The target is the sporulation transcriptional regulator SpoIIID.

Target sequence: MKDYIEERVIEISNYIIETGATVRDAAKVFKVSKSTVHKDVSERLLKINPTLWKEVKKVLEQNKAERHIRGGRATRNKYKAKRQEEINRIKAE

Starting minibinder sequence: SDETALEAFRIINRAMAGYHRRELDHYRADDGELDEAVRRRLLRQFERAAARSQRRIDAYRRRQRAAGRPVDEAVLDRALERYRRPIRELQ

Computed backbone of the complex, before any changes:
């Protein structure tokens, strides 16, 4: 696997963990297709760093579960608010 | 927007520097010793991450210059320093 692909996979993975981003969110940020993000954080990440893969999988499964719950919109808004709060703390550094 | 792009850059940069720092801490022995082959690999990883960060910074500067907008150089310098310090440590 090329080093620039490995670095991209790690970047996307850590972004998802830090922000709770969906695959769609990450695709927009990294300017790649959703298919590319999915492949990066599934089969590619598993080969690179299985521990990180498990962490990303937890976030993505939680995002999917939140979408299927009756209050999914409210829960998603809370998650987005937490993400924005974390971003704001980073900007203040 | 440019503000959103800078914000995403800061998040990515902090996360990547932290990721590579945690790997360094994982491989460093209690007495601070680091296997030579592992040291070289970690150094390459920090150098590659720094290069990716520098390319993002260069693209951002080009966009700001073309638009006549200012650049907060202190933010960009802090972002790069997160990689440069470990590189100096590992050299």
């Amino acid at each position: 696997m090329k080093d620039y692909i490995e670095e991209r996979v790690i970047e996307i993975s850590n972004y998802i963990i830090e922000t709770g981003a969906t695959v769609r969110d990450a695709a927009k940020v990294f300017k790649v297709s959703k298919s590319t993000v999915h492949k990066d954080v599934s089969e590619r990440l598993l080969k690179i760093n299985p521990t990180l893969w498990k962490e990303v999988k937890k976030v993505l499964e939680q995002n999917k579960a939140e979408r299927h719950i009756r209050g999914g919109r409210a829960t998603r808004n809370k998650y987005k608010a937490k993400r924005q709060e974390e971003i704001n703390r980073i900007k203040a550094e | 927007s440019d503000e959103t792009a800078l914000e995403a850059f800061r998040i990515i940069n902090r996360a990547m520097a932290g990721y590579h720092r945690r790997e360094l801490d994982h491989y460093r022995a209690d007495d601070g010793e680091l296997d030579e082959a592992v040291r070289r690999r970690l150094l390459r990883q920090f150098e590659r991450a720094a290069a990716r960060s520098q390319r993002r910074i260069d693209a951002y500067r080009r966009r700001q210059r073309a638009a006549g907008r200012p650049v907060d150089e202190a933010v960009l310098d802090r972002a790069l320093e997160r990689y440069r310090r470990p590189i100096r440590e590992l050299q």

All structures and binding changes described here are computed predictions, not measurements.

As far as predicted binding goes, the binder mutation R56N is detrimental. R56, on helix 2, forms a salt bridge with target E11, and the mutant has no reliably modelled pose. Asparagine is shorter and uncharged, so it probably cannot replace that pairing. The starting design remains the template.

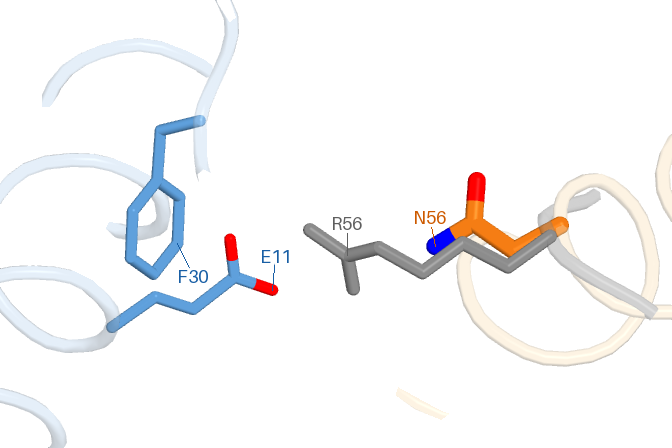
R56N laid onto the template pose, with the old side chain in gray, the new one in orange and target E11 and F30 in blue. Only one of the repeated predictions is pictured each time, with dashes for its possible hydrogen bonds; a bond that most other predictions lack is treated as absent in the text.

Predicted binding worsens sharply with R22A and R48A together. In the template, R22 on helix 1 only grazes target N14, while R48 on helix 2 rests against target D3 and forms a salt bridge with it. The mutant cannot be placed with confidence. Loss of the bridge is a plausible cause, but the two mutations are not tested separately.

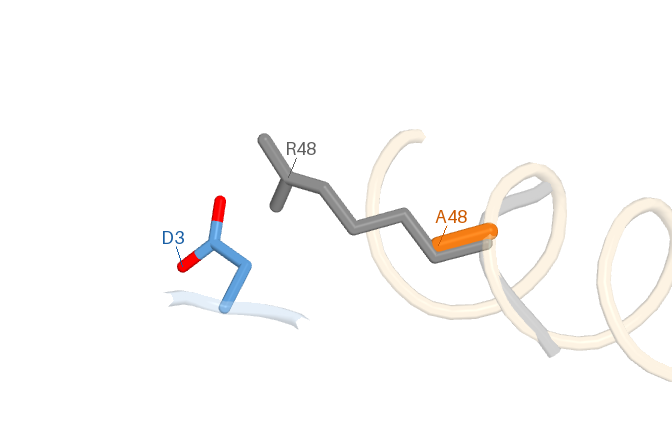
R48A laid onto the template pose, near target D3.

Combining R48D and R52E renders the binder less sticky toward the target in the model. These helix 2 arginines face acidic target residues: binder R48 pairs with D3, and binder R52 lies against E7 and pairs with E11. The mutant's pose is uncertain, but reversing both charges would be expected to turn attraction into repulsion.

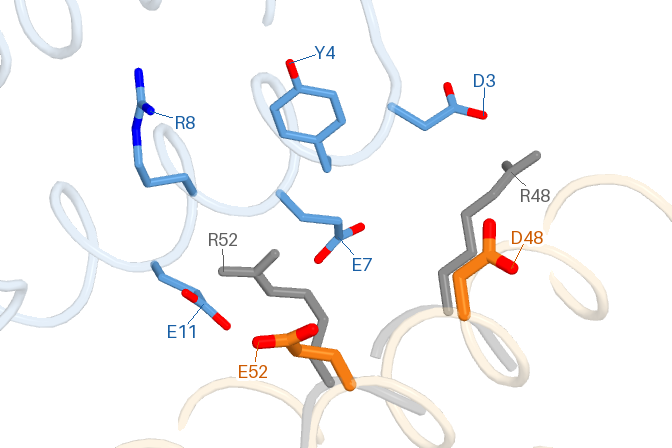
R48D and R52E laid onto the template pose, with target D3, Y4, E7, R8 and E11.

In the Y19F mutant, interaction with the target is predicted to be disfavoured. Binder Y19, on helix 1, contacts target I10, N14 and L52 and hydrogen-bonds to target N49. No dependable pose emerges for the mutant. Phenylalanine keeps the ring and lacks only the hydroxyl, which suggests that the hydrogen bond matters.

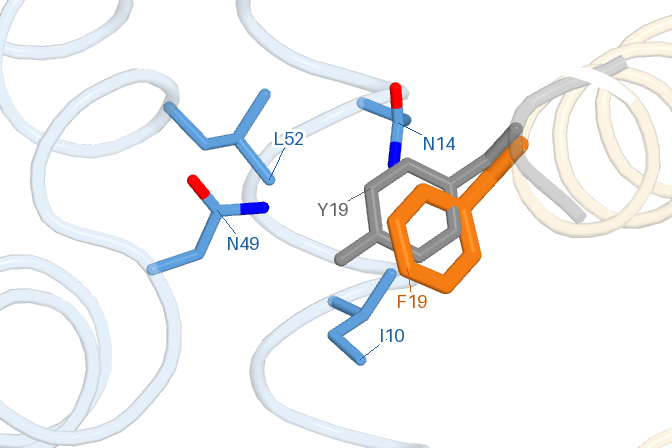
Y19F laid onto the template pose, among target I10, N14, N49 and L52.

The H20L substitution greatly enhances predicted affinity. Binder H20, on helix 1, only brushes target E7, and the leucine makes no lasting contact with the target, so the contacts do not explain the gain. Leucine favours helices more than histidine does and may steady this segment. The mutant becomes the template.

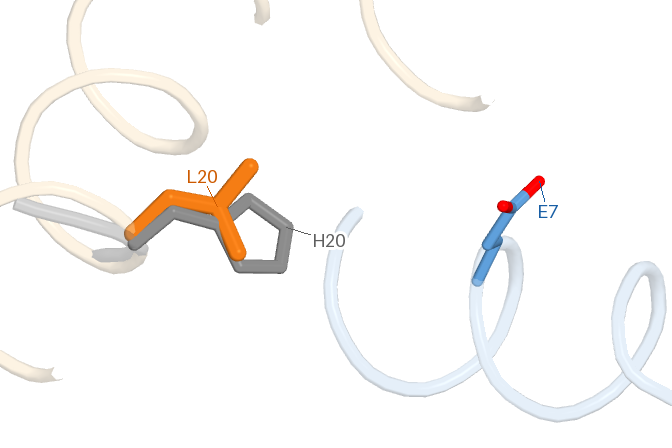
H20L, shown with target E7.

For modelled binding, M16N is strongly detrimental. Binder M16, on helix 1, lies against target I10 and E11, whereas the mutant's placement is unresolved. A flexible, nonpolar methionine can cover both an isoleucine and the carbon stem of a glutamate, which the short, polar asparagine probably cannot do.

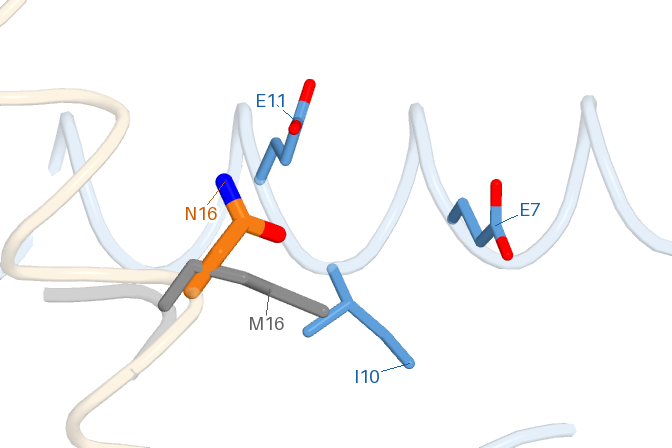
M16N laid onto the template pose, beside target E7, I10 and E11.

With Y19T in the binder, computed binding is much worse. In the current template, Y19 touches target I10 and N14 and keeps its hydrogen bond to target N49. The mutant gives no trustworthy pose. Threonine has a hydroxyl but is probably too short to deliver it to the same place, and the loss of the ring may explain why this setback is large where that of Y19F is moderate.

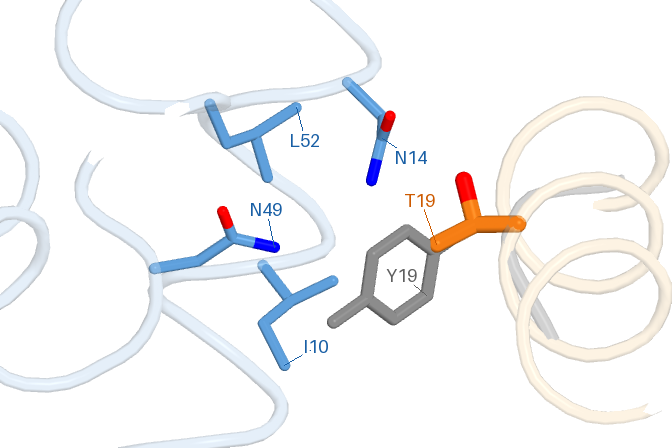
Y19T laid onto the template pose, among target I10, N14, N49 and L52.

R10L is predicted to make the binder far stickier toward the target. Binder R10, on helix 1, has no stable partner on the target, whereas the leucine settles against target I90, a good nonpolar match.

The pose also shifts. Binder E7 gains contact with target I87, and binder I11 with target E86 and I87. In exchange, target E18 loses its contact with binder I11 and its salt bridge with binder R14, and binder R52 stops packing against target E11, although their salt bridge persists. The benefit plausibly comes from engaging the target's C-terminal helix. The template now carries H20L and R10L.

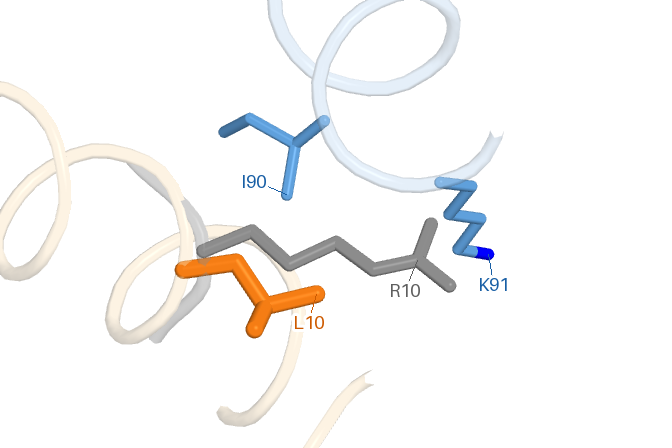
R10L with target I90 and K91, the previous binder laid onto the new pose.

Under the I11M mutation, interaction with the target is expected to be heavily disfavoured. Binder I11, on helix 1, touches two parts of the target at once: Y15 and T19 near the N terminus, and R83, E86 and I87 near the C terminus. The mutant is not confidently positioned. Methionine is also nonpolar, so the site seems to depend on the compact, branched shape of isoleucine.

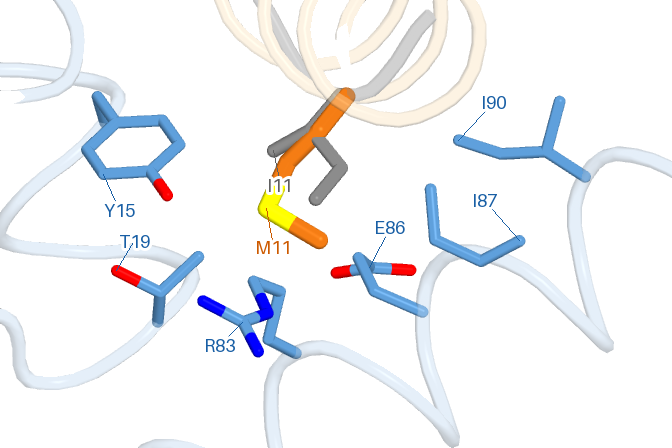
I11M laid onto the template pose, with target Y15, T19, R83, E86, I87 and I90.

The paired substitutions I11W and R52K greatly reduce predicted affinity. They alter both the binder isoleucine lodged between target Y15 and I87 and the helix 2 arginine that bridges to target E7 and E11, and no reliable complex results. Tryptophan may be too bulky, and lysine keeps the charge without arginine's broad hydrogen-bonding group. Either or both could be responsible.

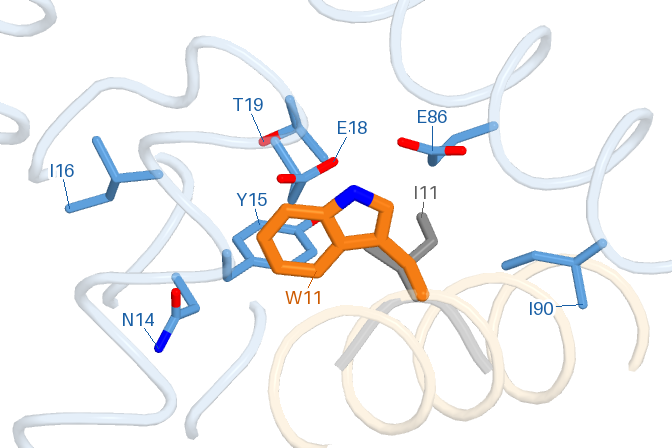
I11W laid onto the template pose, with target residues including Y15, E18, T19, E86 and I90.

Where predicted binding is concerned, I11A with M16D is highly detrimental. The mutant's contacts cannot be established, but both mutations remove nonpolar bulk from helix 1. Alanine probably leaves a gap where binder I11 meets target Y15, T19 and I87, while aspartate would put a negative charge where binder M16 rests on target I10 and E11. Their separate contributions are unknown.

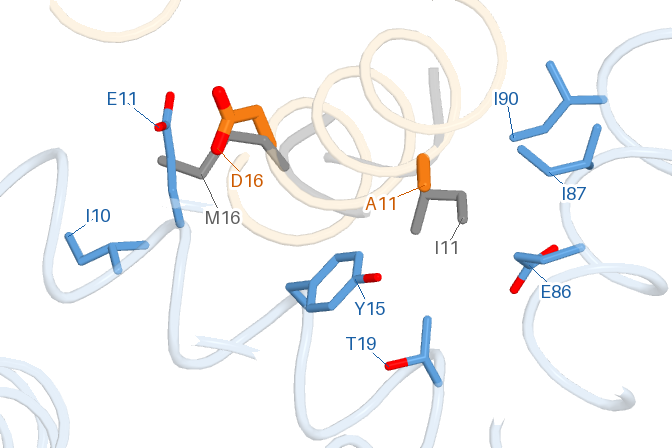
I11A and M16D laid onto the template pose, with target I10, E11, Y15, T19, E86, I87 and I90.

Modelled binding worsens greatly with A15E and R78W. Binder A15, on helix 1, sits against target N14 and E18. Binder R78, on helix 3, touches target E93 and hydrogen-bonds to the backbone of target K91 and E93. The mutant lacks a well-defined pose. Glutamate could be crowded or repelled near target E18, and tryptophan is unlikely to reproduce the arginine's hydrogen bonds, but neither effect is isolated.

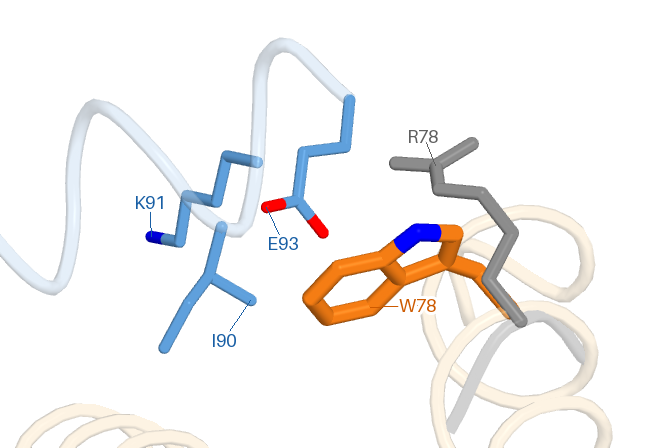
R78W laid onto the template pose, near target I90, K91 and E93.

Together, L10A and Q45R leave the binder much less sticky in the prediction. On helix 1, the alanine still touches target I90, as the leucine does. On helix 2, binder Q45 has no persistent target contact, and the arginine only skims target E6 and I10. Alanine's smaller nonpolar surface may weaken the packing, although a cost from Q45R cannot be excluded.

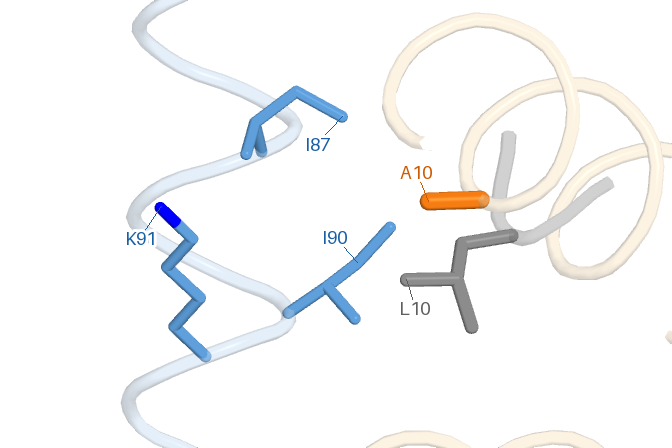
L10A, shown with target I87, I90 and K91.

In the R41M mutant, the computed interaction is strongly disfavoured. Binder R41, on helix 2, makes no consistent contact with the target, and the mutant's binding geometry is uncertain. The contacts do not account for this result, which may reflect a change in the binder's own structure or overall charge.

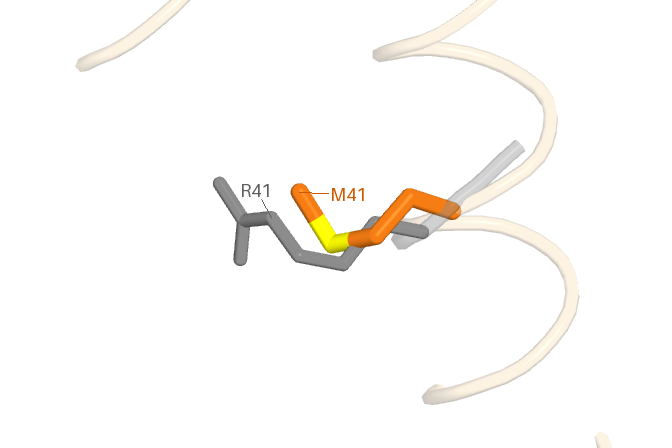
R41M laid onto the template pose, with no target residue close enough to draw.

The V75Q substitution markedly reduces expected affinity. Binder V75, on helix 3, makes only glancing contact with target K91, and no convincing pose is found for the mutant. So marginal a contact does not explain so large a loss; the valine may instead help hold the binder's helices in place.

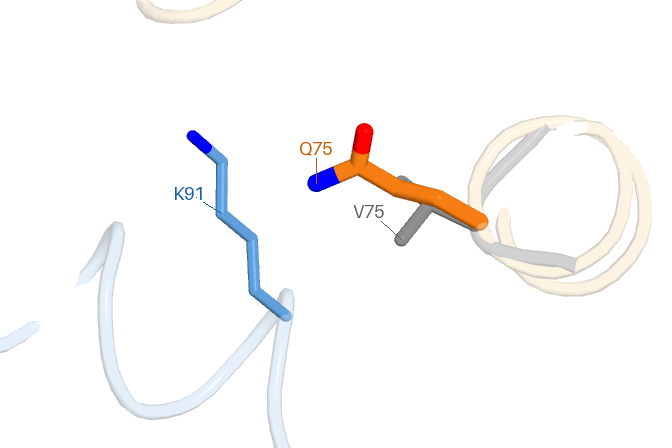
V75Q laid onto the template pose, near target K91.

In terms of predicted binding, L10G is severely detrimental. Binder L10 rests on target I90 in the template, and the mutant cannot be reliably placed. Glycine has no side chain to offer and may also loosen helix 1. This agrees with a preference for a sizeable nonpolar residue at this position.

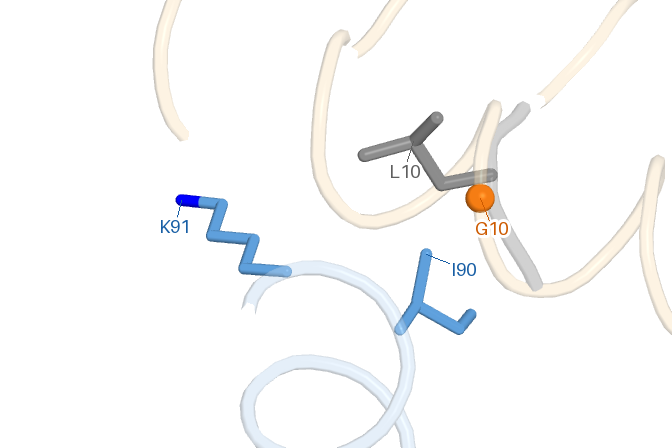
L10G laid onto the template pose, near target I90 and K91.

With F9I and R44G in the binder, predicted binding improves. Neither position 9 on helix 1 nor position 44 on helix 2 holds a steady contact with the target, before or after mutation. Elsewhere, binder L10 gains contact with target I87, and binder R63 comes near the like-charged target K31. Binder A15 and Y19 lose their contacts with target E18 and L52, respectively, and binder R78 loses its hydrogen bond to the target K91 backbone. The benefit appears indirect and cannot be assigned to either mutation. Both are kept.

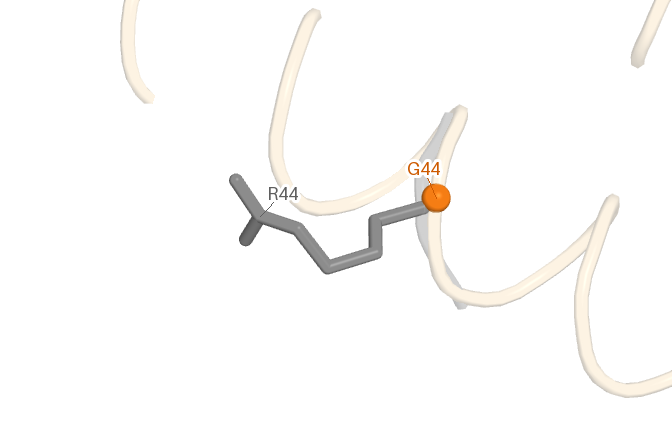
R44G with the previous binder laid onto the new pose and no target residue close enough to draw.

The best design overall carries F9I, R10L, H20L and R44G. Its interface is modelled with confidence, and it is predicted to bind far better than the starting design.

Final sequence: SDETALEAILIINRAMAGYLRRELDHYRADDGELDEAVRRRLLGQFERAAARSQRRIDAYRRRQRAAGRPVDEAVLDRALERYRRPIRELQ

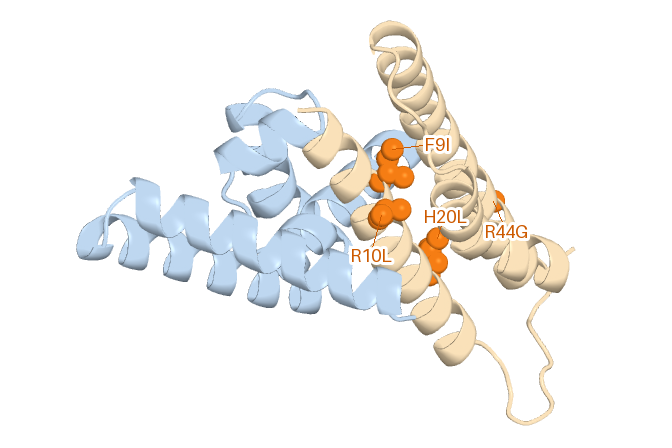
The whole final complex, with the target in pale blue, the binder in pale orange and the side chains that differ from the start as orange spheres.

The predictions favour a binder whose helix 1 presents a closely fitted, largely nonpolar face. Position 10 does best with leucine against target I87 or I90, and position 11 with isoleucine between target Y15 and T19 and the target's C-terminal helix. Methionine suits position 16, over target I10 and E11, and tyrosine suits position 19, with its ring on target I10 and its hydrogen bond to target N49. Binder I12, against target E11 and F30, and the small binder A15, against target N14, complete this face.

Salt bridges surround it. Arginines at binder positions 48, 52 and 56 complement the target's acidic D3, E7 and E11. In the final model, binder R14 also pairs with target E86 and E93, binder R82 with target E93, and binder E7 with target R83, although these pairs are not tested by mutation.

The predictions argue against removing or reversing the charges that face the acidic patch, reshaping binder I11, shrinking L10, placing a short polar residue at position 16, or giving up the hydroxyl or ring of Y19. Binder positions with little or no target contact also matter: L20 and the combination of I9 and G44 are favoured, while R41M and V75Q each carry a large predicted cost.